User: A lone tryptophan stands out in this target site, surrounded by lysines and leucines. The target is a protein kinase domain-containing protein from Poales, and the binder is an antibody Fv. Here are the sequences.
Target: MSILSQARSSKGTVYWMAPEVAKAKPHGPPADIWSLGCTVLEMLTGRVPYPDMEWTYALLKIGRGIPPEIPNTLSEDARDFIMRCVQKNPDDRPSAAQLLEHPFVQRPLQH
Starting binder, heavy then light chain: VH: QVQLVETGGGLVQPGGSLRLSCEASEIKIDRQFLTWVRQAPGKGLEWVSLIFPGGITELSDSLKGRFTVSRDNSKNTMNLEMNSLRAGDTAVYYCARISFMTEFDDDVWGQGTTVTVSS VL: AIQLTQSPSSLSASVGDRVTITCQATHDIDDFLNWYQQKPGKAPKLLIYDAKNLATGVPSRFSGSGFGTTFTFTISSLQPEDIATYFCHQLFSPPKIFGPGTKVEIK

Predicted structure:
């Protein structure tokens, strides 16, 4: 059980679900890529994905493939990383190997 | 075809208990959004409960403390345990797969099972 | 909690008539509202999902519209097989209630 699951009700894990998971459809590794993008978004903003939404409403938004809001205050590299992860179609999401090559992961920040 | 079949209805006295079961075919129940909906004679549809993939449950506030919804994956059933029954619980109870999602093909509903609470 | 009302509670119309039913929500539910048809002794049948989309296999004489708190369901030309009770159902948040229903009959 993840640390997040232990700190929250089971309903709280909904916010990181991929669209295909929310629709109770078959899913594979691309679902984890969506959840990774949501986790990175939470780490950078300090807020859960879909902030201030009741969990059943967030679930419905996710089921429609609507990604969480990505603030313009995040760096261009961070925004691009997250946007690639939270694409509606699982086949459009990058693999973990492809993400390891992304500038967000590769470049140390200067200044 | 996907089918849901309710069982366990019957005649019971006020204060009594009853267990309803919804058996699914052609689908794995642990991967479904399933609901209980009831309809009193001549009345509208009343949402009773919902169970999510992974076992999260929601129950109508007015029925908490008396009713419990659960899932038995080994029997591929969703169950509704009803306690402290009263006349107002008399209804046809439907098991249904109702999607929250915009990409619904169709709902799946059972035939319903009748619960009658009378002295 | 969200409450739903429907108007009218019942109606009588002739074959070929246009029939309109309204569902009102106490809270903004976006377009998370479905319409169901129920014939006596049968389970409900989904007709319209997400306020405006026709469910698979449903005749095109059925339609829906609305967003927010007010929703409309229409039968463009009433047929004898459309005798039923029609319910709206909100999916925005638990409790996922149904409206009280509108009974449609033929004159």
How is that tryptophan engaged at the start?

Model: It is Trp55, and H:Phe52 and H:Glu58 from CDR-H2 both lie against it. H: and L: mark the binder's chains, residues without a prefix are the target's, and numbers simply count along each chain. Nearby, H:Ile56 covers Ser10 and Lys11, H:Phe100 meets Leu59 and Leu60, and on the light-chain side L:Asp30 hydrogen-bonds Tyr57. Structures and binding effects here are all computed, none measured.

User: Up, down, or flat: predicted binding after H:F52V plus H:T57Y, both in CDR-H2?

Model: Flat, so the running best is still the starting design. H:Phe52 rests on Trp55 and Leu59, and H:Val52 still reaches both. H:Thr57 only grazes Lys11, while H:Tyr57 grazes Lys11 and Trp55. A smaller nonpolar side chain probably suffices at 52, though the pair can't be separated.

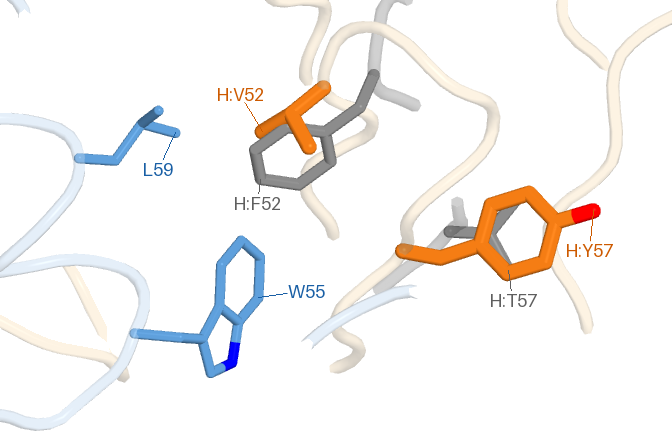
H:F52V and H:T57Y near Trp55 and Leu59, with the old side chains in gray, the new ones in orange and the target in blue. The close-ups each come from a single predicted structure, whose polar contacts are dashed; only those that persist from model to model count as bonds in the text.

User: What is the expected affinity change for the variant with L:D30L in CDR-L1 and L:L91V in CDR-L3?

Model: A decrease, and the variant is dropped. L:Asp30 hydrogen-bonds Tyr57 and rests against it, while L:Leu91 lightly touches Leu60. The model places neither new side chain reliably, so the contacts can't settle the cause. One likely factor is that leucine cannot replace the aspartate's hydrogen bond.

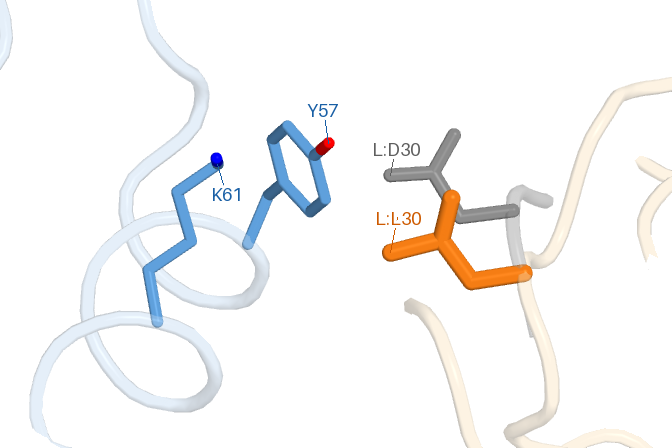
L:D30L beside Tyr57 and Lys61.

User: Please excuse the basic question, but what do H:I56T in CDR-H2 and H:M101Y in CDR-H3 do to predicted affinity for the target?

Model: Together they reduce it, and the running best is unchanged. H:Ile56 covers Ser10 and Lys11, and H:Met101 lies against Lys23, Leu59 and Gly63. The variant's own pose is too uncertain to read new contacts from. Threonine is smaller and more polar than isoleucine, which may cost nonpolar cover, but H:M101Y could equally share the blame.

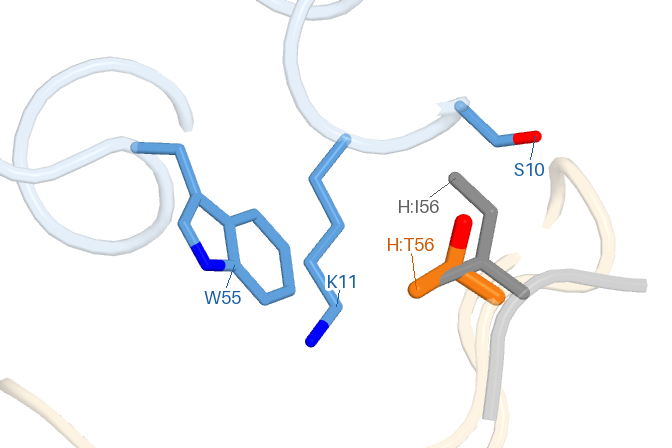
H:I56T laid onto the earlier design's pose, near Ser10, Lys11 and Trp55.

User: Is the H:P53H variant, a single mutation in CDR-H2, predicted to bind the target worse?

Model: No, better, and it becomes the running best. H:Pro53 has no steady contact with the target, whereas H:His53 lightly touches Met17 and Val21. Its neighbor H:Phe52 also shifts, leaving Trp55 for Met17 and Ala22. A flat aromatic ring probably suits this nonpolar corner better than proline does.

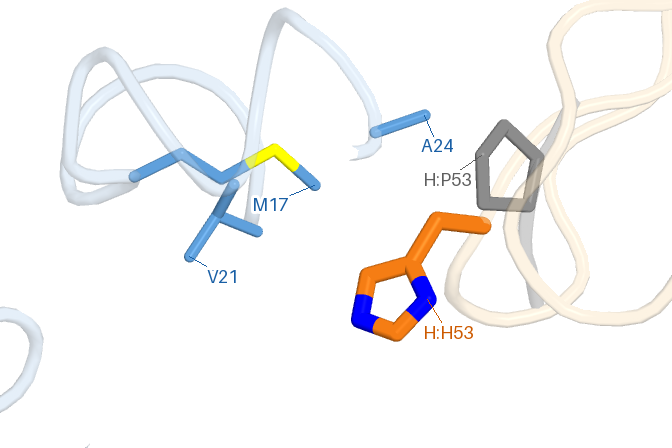
H:P53H near Met17, Val21 and Ala24.

User: Are H:T57W in CDR-H2 and H:D105W in CDR-H3 expected to increase the affinity of the binder for the target?

Model: No; no change is expected, and H:P53H remains the running best. H:Thr57 makes a backbone hydrogen bond to Lys11. H:Trp57 reaches over Gln6, Arg8 and Ser9 instead, its side chain hydrogen-bonding the backbone of Ala7 and its own backbone bonding to Ser9. H:Asp105 brushes Lys25, and H:Trp105 has no steady contact. The contacts don't explain why so much new contact at 57 earns nothing.

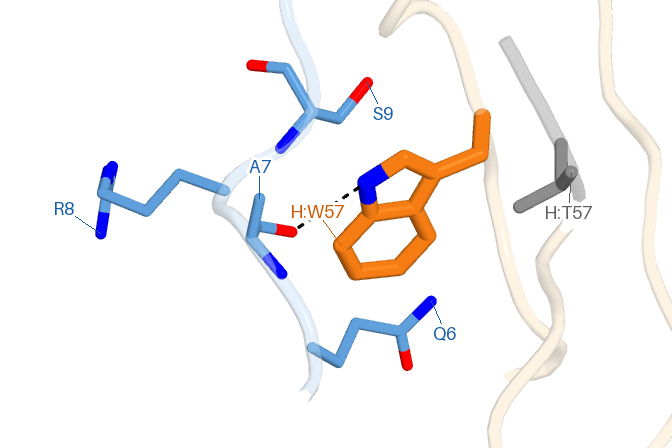
H:T57W near Gln6, Ala7, Arg8 and Ser9.

User: Pick the right word for the predicted binding of the H:D105Q variant, which changes that CDR-H3 position alone: stronger or weaker?

Model: Neither; about equal, so it is not carried forward. H:Asp105 only brushes Lys25, and H:Gln105 loses even that. Elsewhere H:Glu58 gains a hydrogen bond to Trp55. Opposite charges should attract, but this contact is probably too slight to matter.

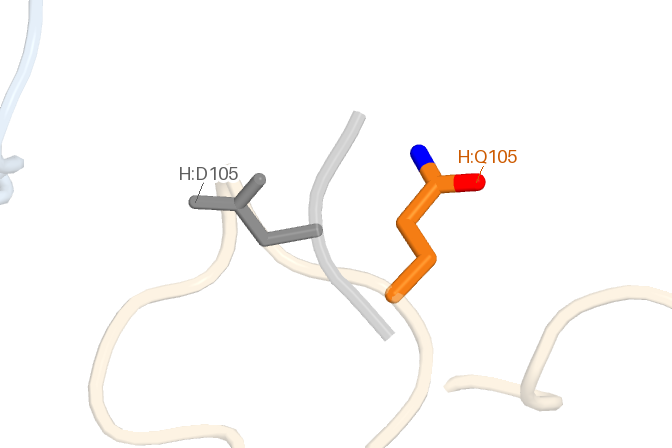
H:D105Q with the old binder laid onto the new pose, where no target residue is close enough to be drawn.

User: Up, down, or flat: predicted binding after H:I56K in CDR-H2 with L:F32Y in CDR-L1?

Model: Down, and the running best stands. H:Ile56 now covers Ser10, Lys11 and Trp55, but H:Lys56 keeps only Trp55. L:Phe32 touches Tyr57, Leu60 and Arg64, but L:Tyr32 keeps only Tyr57. The side chain of H:His53 gains hydrogen bonds to the backbone of Val21 and Ala22, which evidently don't compensate. A positive lysine near the target's own Lys11 is a plausible culprit, though L:F32Y may contribute.

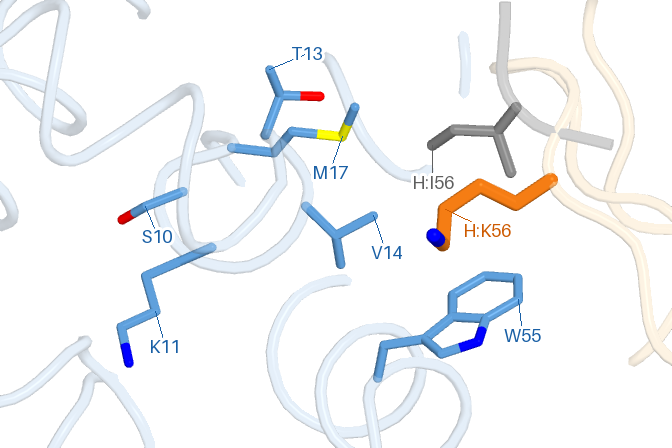
H:I56K near Ser10, Lys11, Thr13, Val14, Met17 and Trp55.

User: What is the expected affinity change for the H:R31K variant, in CDR-H1?

Model: None to speak of, and the running best keeps its arginine. Both H:Arg31 and H:Lys31 make only light contact with Ala24 and His27. The swap preserves the positive charge, which fits the flat result.

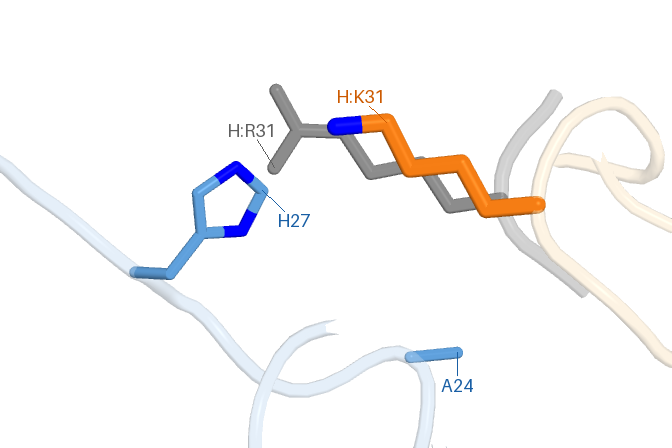
H:R31K near Ala24 and His27.

User: What does the CDR-L3 pair L:F92M and L:P94V do to predicted affinity for the target?

Model: It raises it by a large margin, and the pair joins H:P53H in the running best. L:Phe92 lies on Tyr57 and makes a backbone hydrogen bond to Thr56. L:Met92 keeps both and adds a backbone-to-backbone hydrogen bond with Tyr57. L:Pro94 rests on Thr56, while L:Val94 touches Thr56 and Glu54 only lightly. Across the interface, the side chain of H:Arg31 now hydrogen-bonds the backbone of Lys25, and H:Glu58 bonds to Trp55. Methionine's flexibility may help it settle on Tyr57, but no variant separates the two mutations.

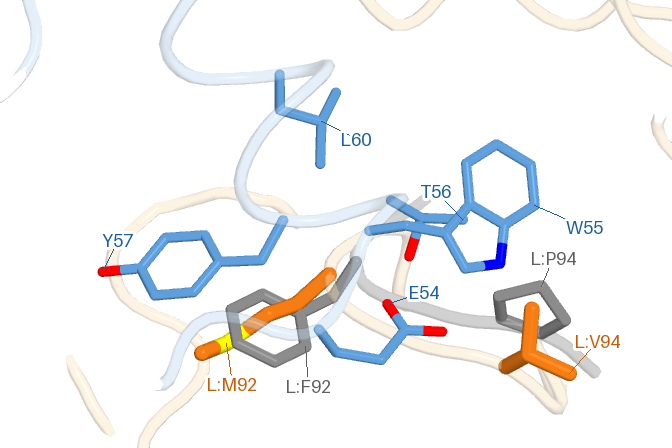
L:F92M and L:P94V near Glu54, Trp55, Thr56, Tyr57 and Leu60.

User: Is the variant with H:G54I in CDR-H2 and L:D30E in CDR-L1 predicted to bind the target worse?

Model: Yes, worse, so neither mutation is kept. H:Gly54 just touches Ser10, whereas H:Ile54 lies on Met17. L:Asp30 and L:Glu30 make the same contacts: a hydrogen bond to Tyr57 and a salt bridge with Lys61. Meanwhile H:Arg31 loses Ala24 and the backbone of Lys25, and H:Phe33 loses Trp55. Since the acid's contacts are unchanged, the bulkier side chain at 54 is the likelier problem, but that is not isolated.

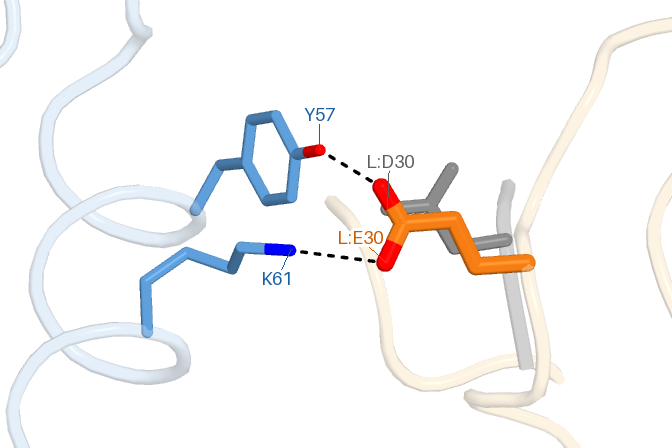
L:D30E near Tyr57 and Lys61.

User: Are H:H53F in CDR-H2 and L:D50S in CDR-L2 expected to increase the affinity of the binder for the target?

Model: No; no change is expected, and the running best holds. H:His53 rests on Met17, and H:Phe53 covers Met17 and Val21. L:Asp50 forms a salt bridge with Arg64, which L:Ser50 replaces with a hydrogen bond. H:Met101 also drops Lys23 and Gly63, while H:Thr102 picks up Lys23. Either aromatic ring seems acceptable at 53, though a gain there could be hiding a loss at L:50.

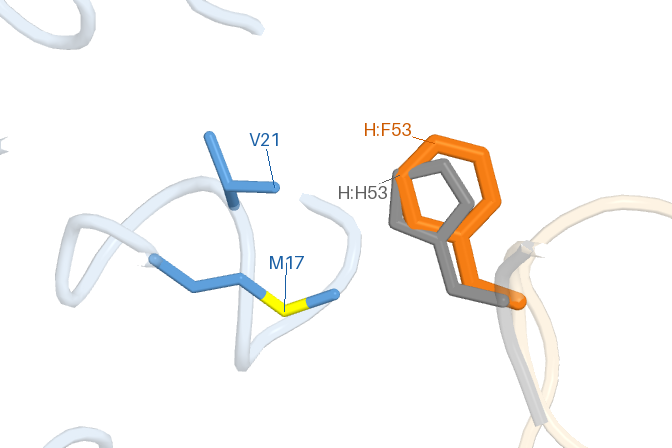
H:H53F near Met17 and Val21.

User: Pick the right word for the predicted binding of the variant pairing H:G54I with H:M101F, in CDR-H2 and CDR-H3: stronger or weaker?

Model: Weaker, and it goes no further. H:Ile54 again trades a light touch on Ser10 for contact with Met17. H:Met101 lies on Ala22, Lys23 and Gly63, and H:Phe101 keeps these while adding Leu59 and Leu60. Again H:Arg31 and H:Phe33 lose contacts with Ala24, Lys25 and Trp55. The larger side chain at 54 is again a plausible cause, since 101 gains contact.

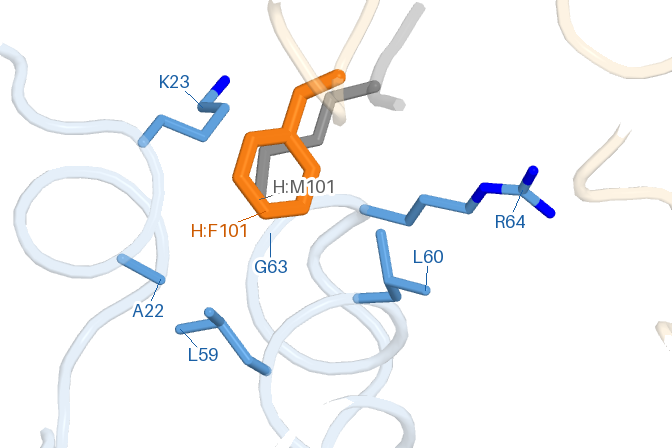
H:M101F near Ala22, Lys23, Leu59, Leu60, Gly63 and Arg64.

User: Up, down, or flat: predicted binding after H:M101F with H:E103D, both in CDR-H3?

Model: Flat, leaving the running best in place. H:Phe101 again adds Leu59 and Leu60 to the contacts methionine makes. H:Glu103 has a salt bridge with Lys25, and H:Asp103 has no steady contact. Aspartate's shorter side chain may explain the lost bridge, and the added nonpolar contact may offset it.

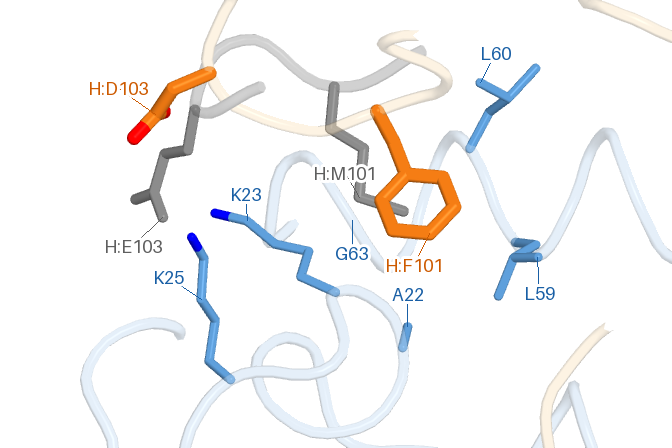
H:M101F and H:E103D near Ala22, Lys23, Lys25, Leu59, Leu60 and Gly63.

User: What is the expected affinity change for the variant with H:I56L in CDR-H2 and L:D30M in CDR-L1?

Model: A decrease, and the running best survives. H:Leu56 keeps all of isoleucine's contacts with Ser10, Lys11 and Trp55. L:Met30 only skims Tyr57, losing the aspartate's hydrogen bond there and its salt bridge with Lys61. H:Arg31 and H:Phe33 lose contacts too. Losing the negative charge opposite Lys61 is the likelier cause, though the two mutations are not tested apart.

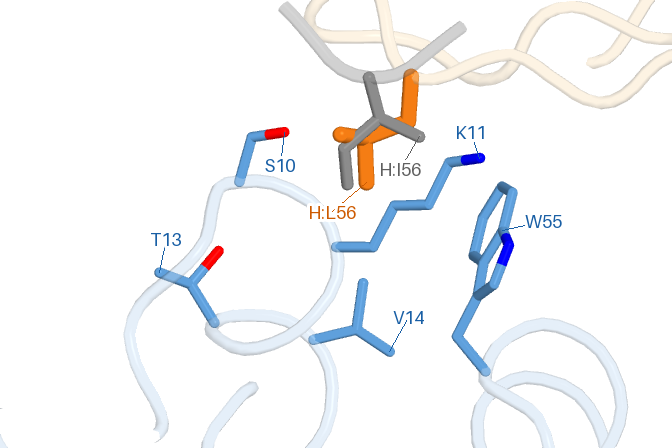
H:I56L near Ser10, Lys11, Thr13, Val14 and Trp55.

User: What does H:M101F do to predicted affinity for the target when it is the only mutation?

Model: It leaves it alone, so methionine stays in the running best. H:Met101 touches Ala22, Lys23 and Gly63, while H:Phe101 touches Leu59 and Leu60 instead. One set of contacts probably offsets the other. This also strengthens the suspicion that H:G54I was behind the weaker pairing with H:M101F.

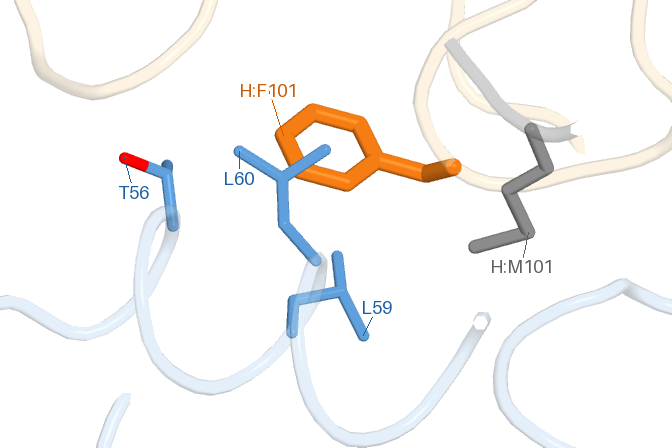
H:M101F with the old binder laid onto the new pose, near Thr56, Leu59 and Leu60.

User: Is the variant with L:D30E in CDR-L1 and L:K96M in CDR-L3 predicted to bind the target worse?

Model: No, better, and both mutations are carried forward. L:Glu30 retains the aspartate's hydrogen bond to Tyr57 and salt bridge with Lys61. L:Lys96 hydrogen-bonds Thr56 and rests on it, while L:Met96 keeps only the nonpolar contact. Removing a positive charge facing a lysine-rich target may help, but the two mutations aren't separated.

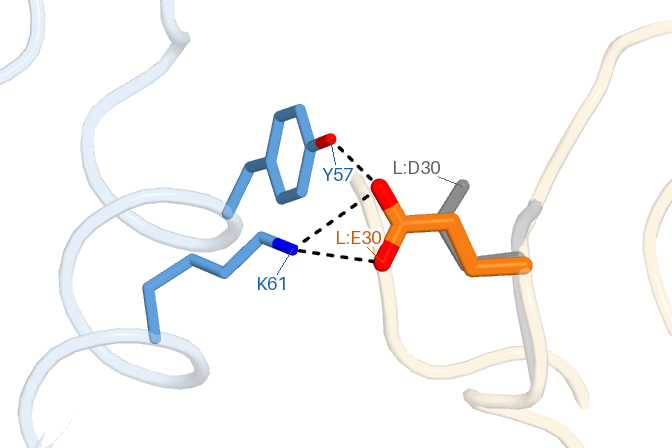
L:D30E near Tyr57 and Lys61.

User: Which design finishes as the best, and how does it compare with the start?

Model: The last variant does, carrying H:P53H, L:F92M, L:P94V, L:D30E and L:K96M. Its predicted binding is far better than the starting design's, and its modelled interface is confident.
Final binder, heavy then light chain: VH: QVQLVETGGGLVQPGGSLRLSCEASEIKIDRQFLTWVRQAPGKGLEWVSLIFHGGITELSDSLKGRFTVSRDNSKNTMNLEMNSLRAGDTAVYYCARISFMTEFDDDVWGQGTTVTVSS VL: AIQLTQSPSSLSASVGDRVTITCQATHDIEDFLNWYQQKPGKAPKLLIYDAKNLATGVPSRFSGSGFGTTFTFTISSLQPEDIATYFCHQLMSVPMIFGPGTKVEIK

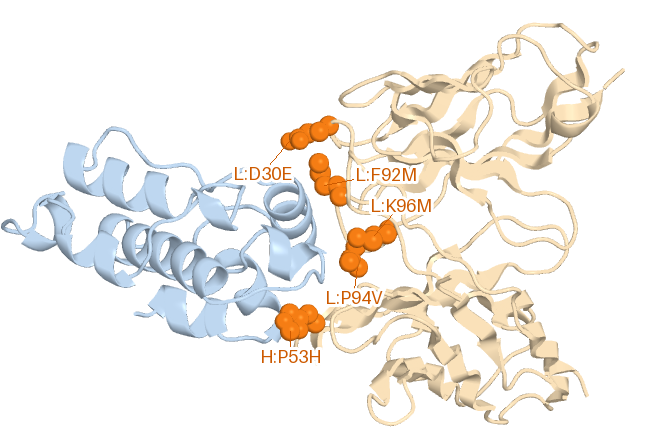
The whole final complex, with the target in pale blue, the binder in pale orange and the changed side chains as orange spheres.

User: So what does this target want from a binder?

Model: The predictions favor a nonpolar heavy-chain face with acids placed opposite the target's basic residues. At H:56, keep a nonpolar side chain over Lys11 and Trp55: the threonine and lysine variants both fall, though each has a partner mutation. H:53 favors an aromatic ring near Met17, with histidine the proven gain in the model and phenylalanine apparently tolerated. H:Phe33 and H:Phe100 cover Trp55, Leu59 and Leu60, but neither is tested.

On the light chain, L:30 wants an acid for Tyr57 and Lys61: both nonpolar replacements fall, again in company. L:Asp31 and L:Asp50 pair with Arg64, though serine at 50 costs nothing visible alongside H:H53F. In CDR-L3, methionine at 92 with valine at 94 brings the large predicted gain, and methionine at 96 comes with a further one; which member of each pair matters is open.

Avoid bulk at H:54, where isoleucine falls with both partners, and avoid adding positive charge near the lysines. Expect little from H:31, H:57 or H:105, where the mutations tried change nothing noticeable, even when they add contacts.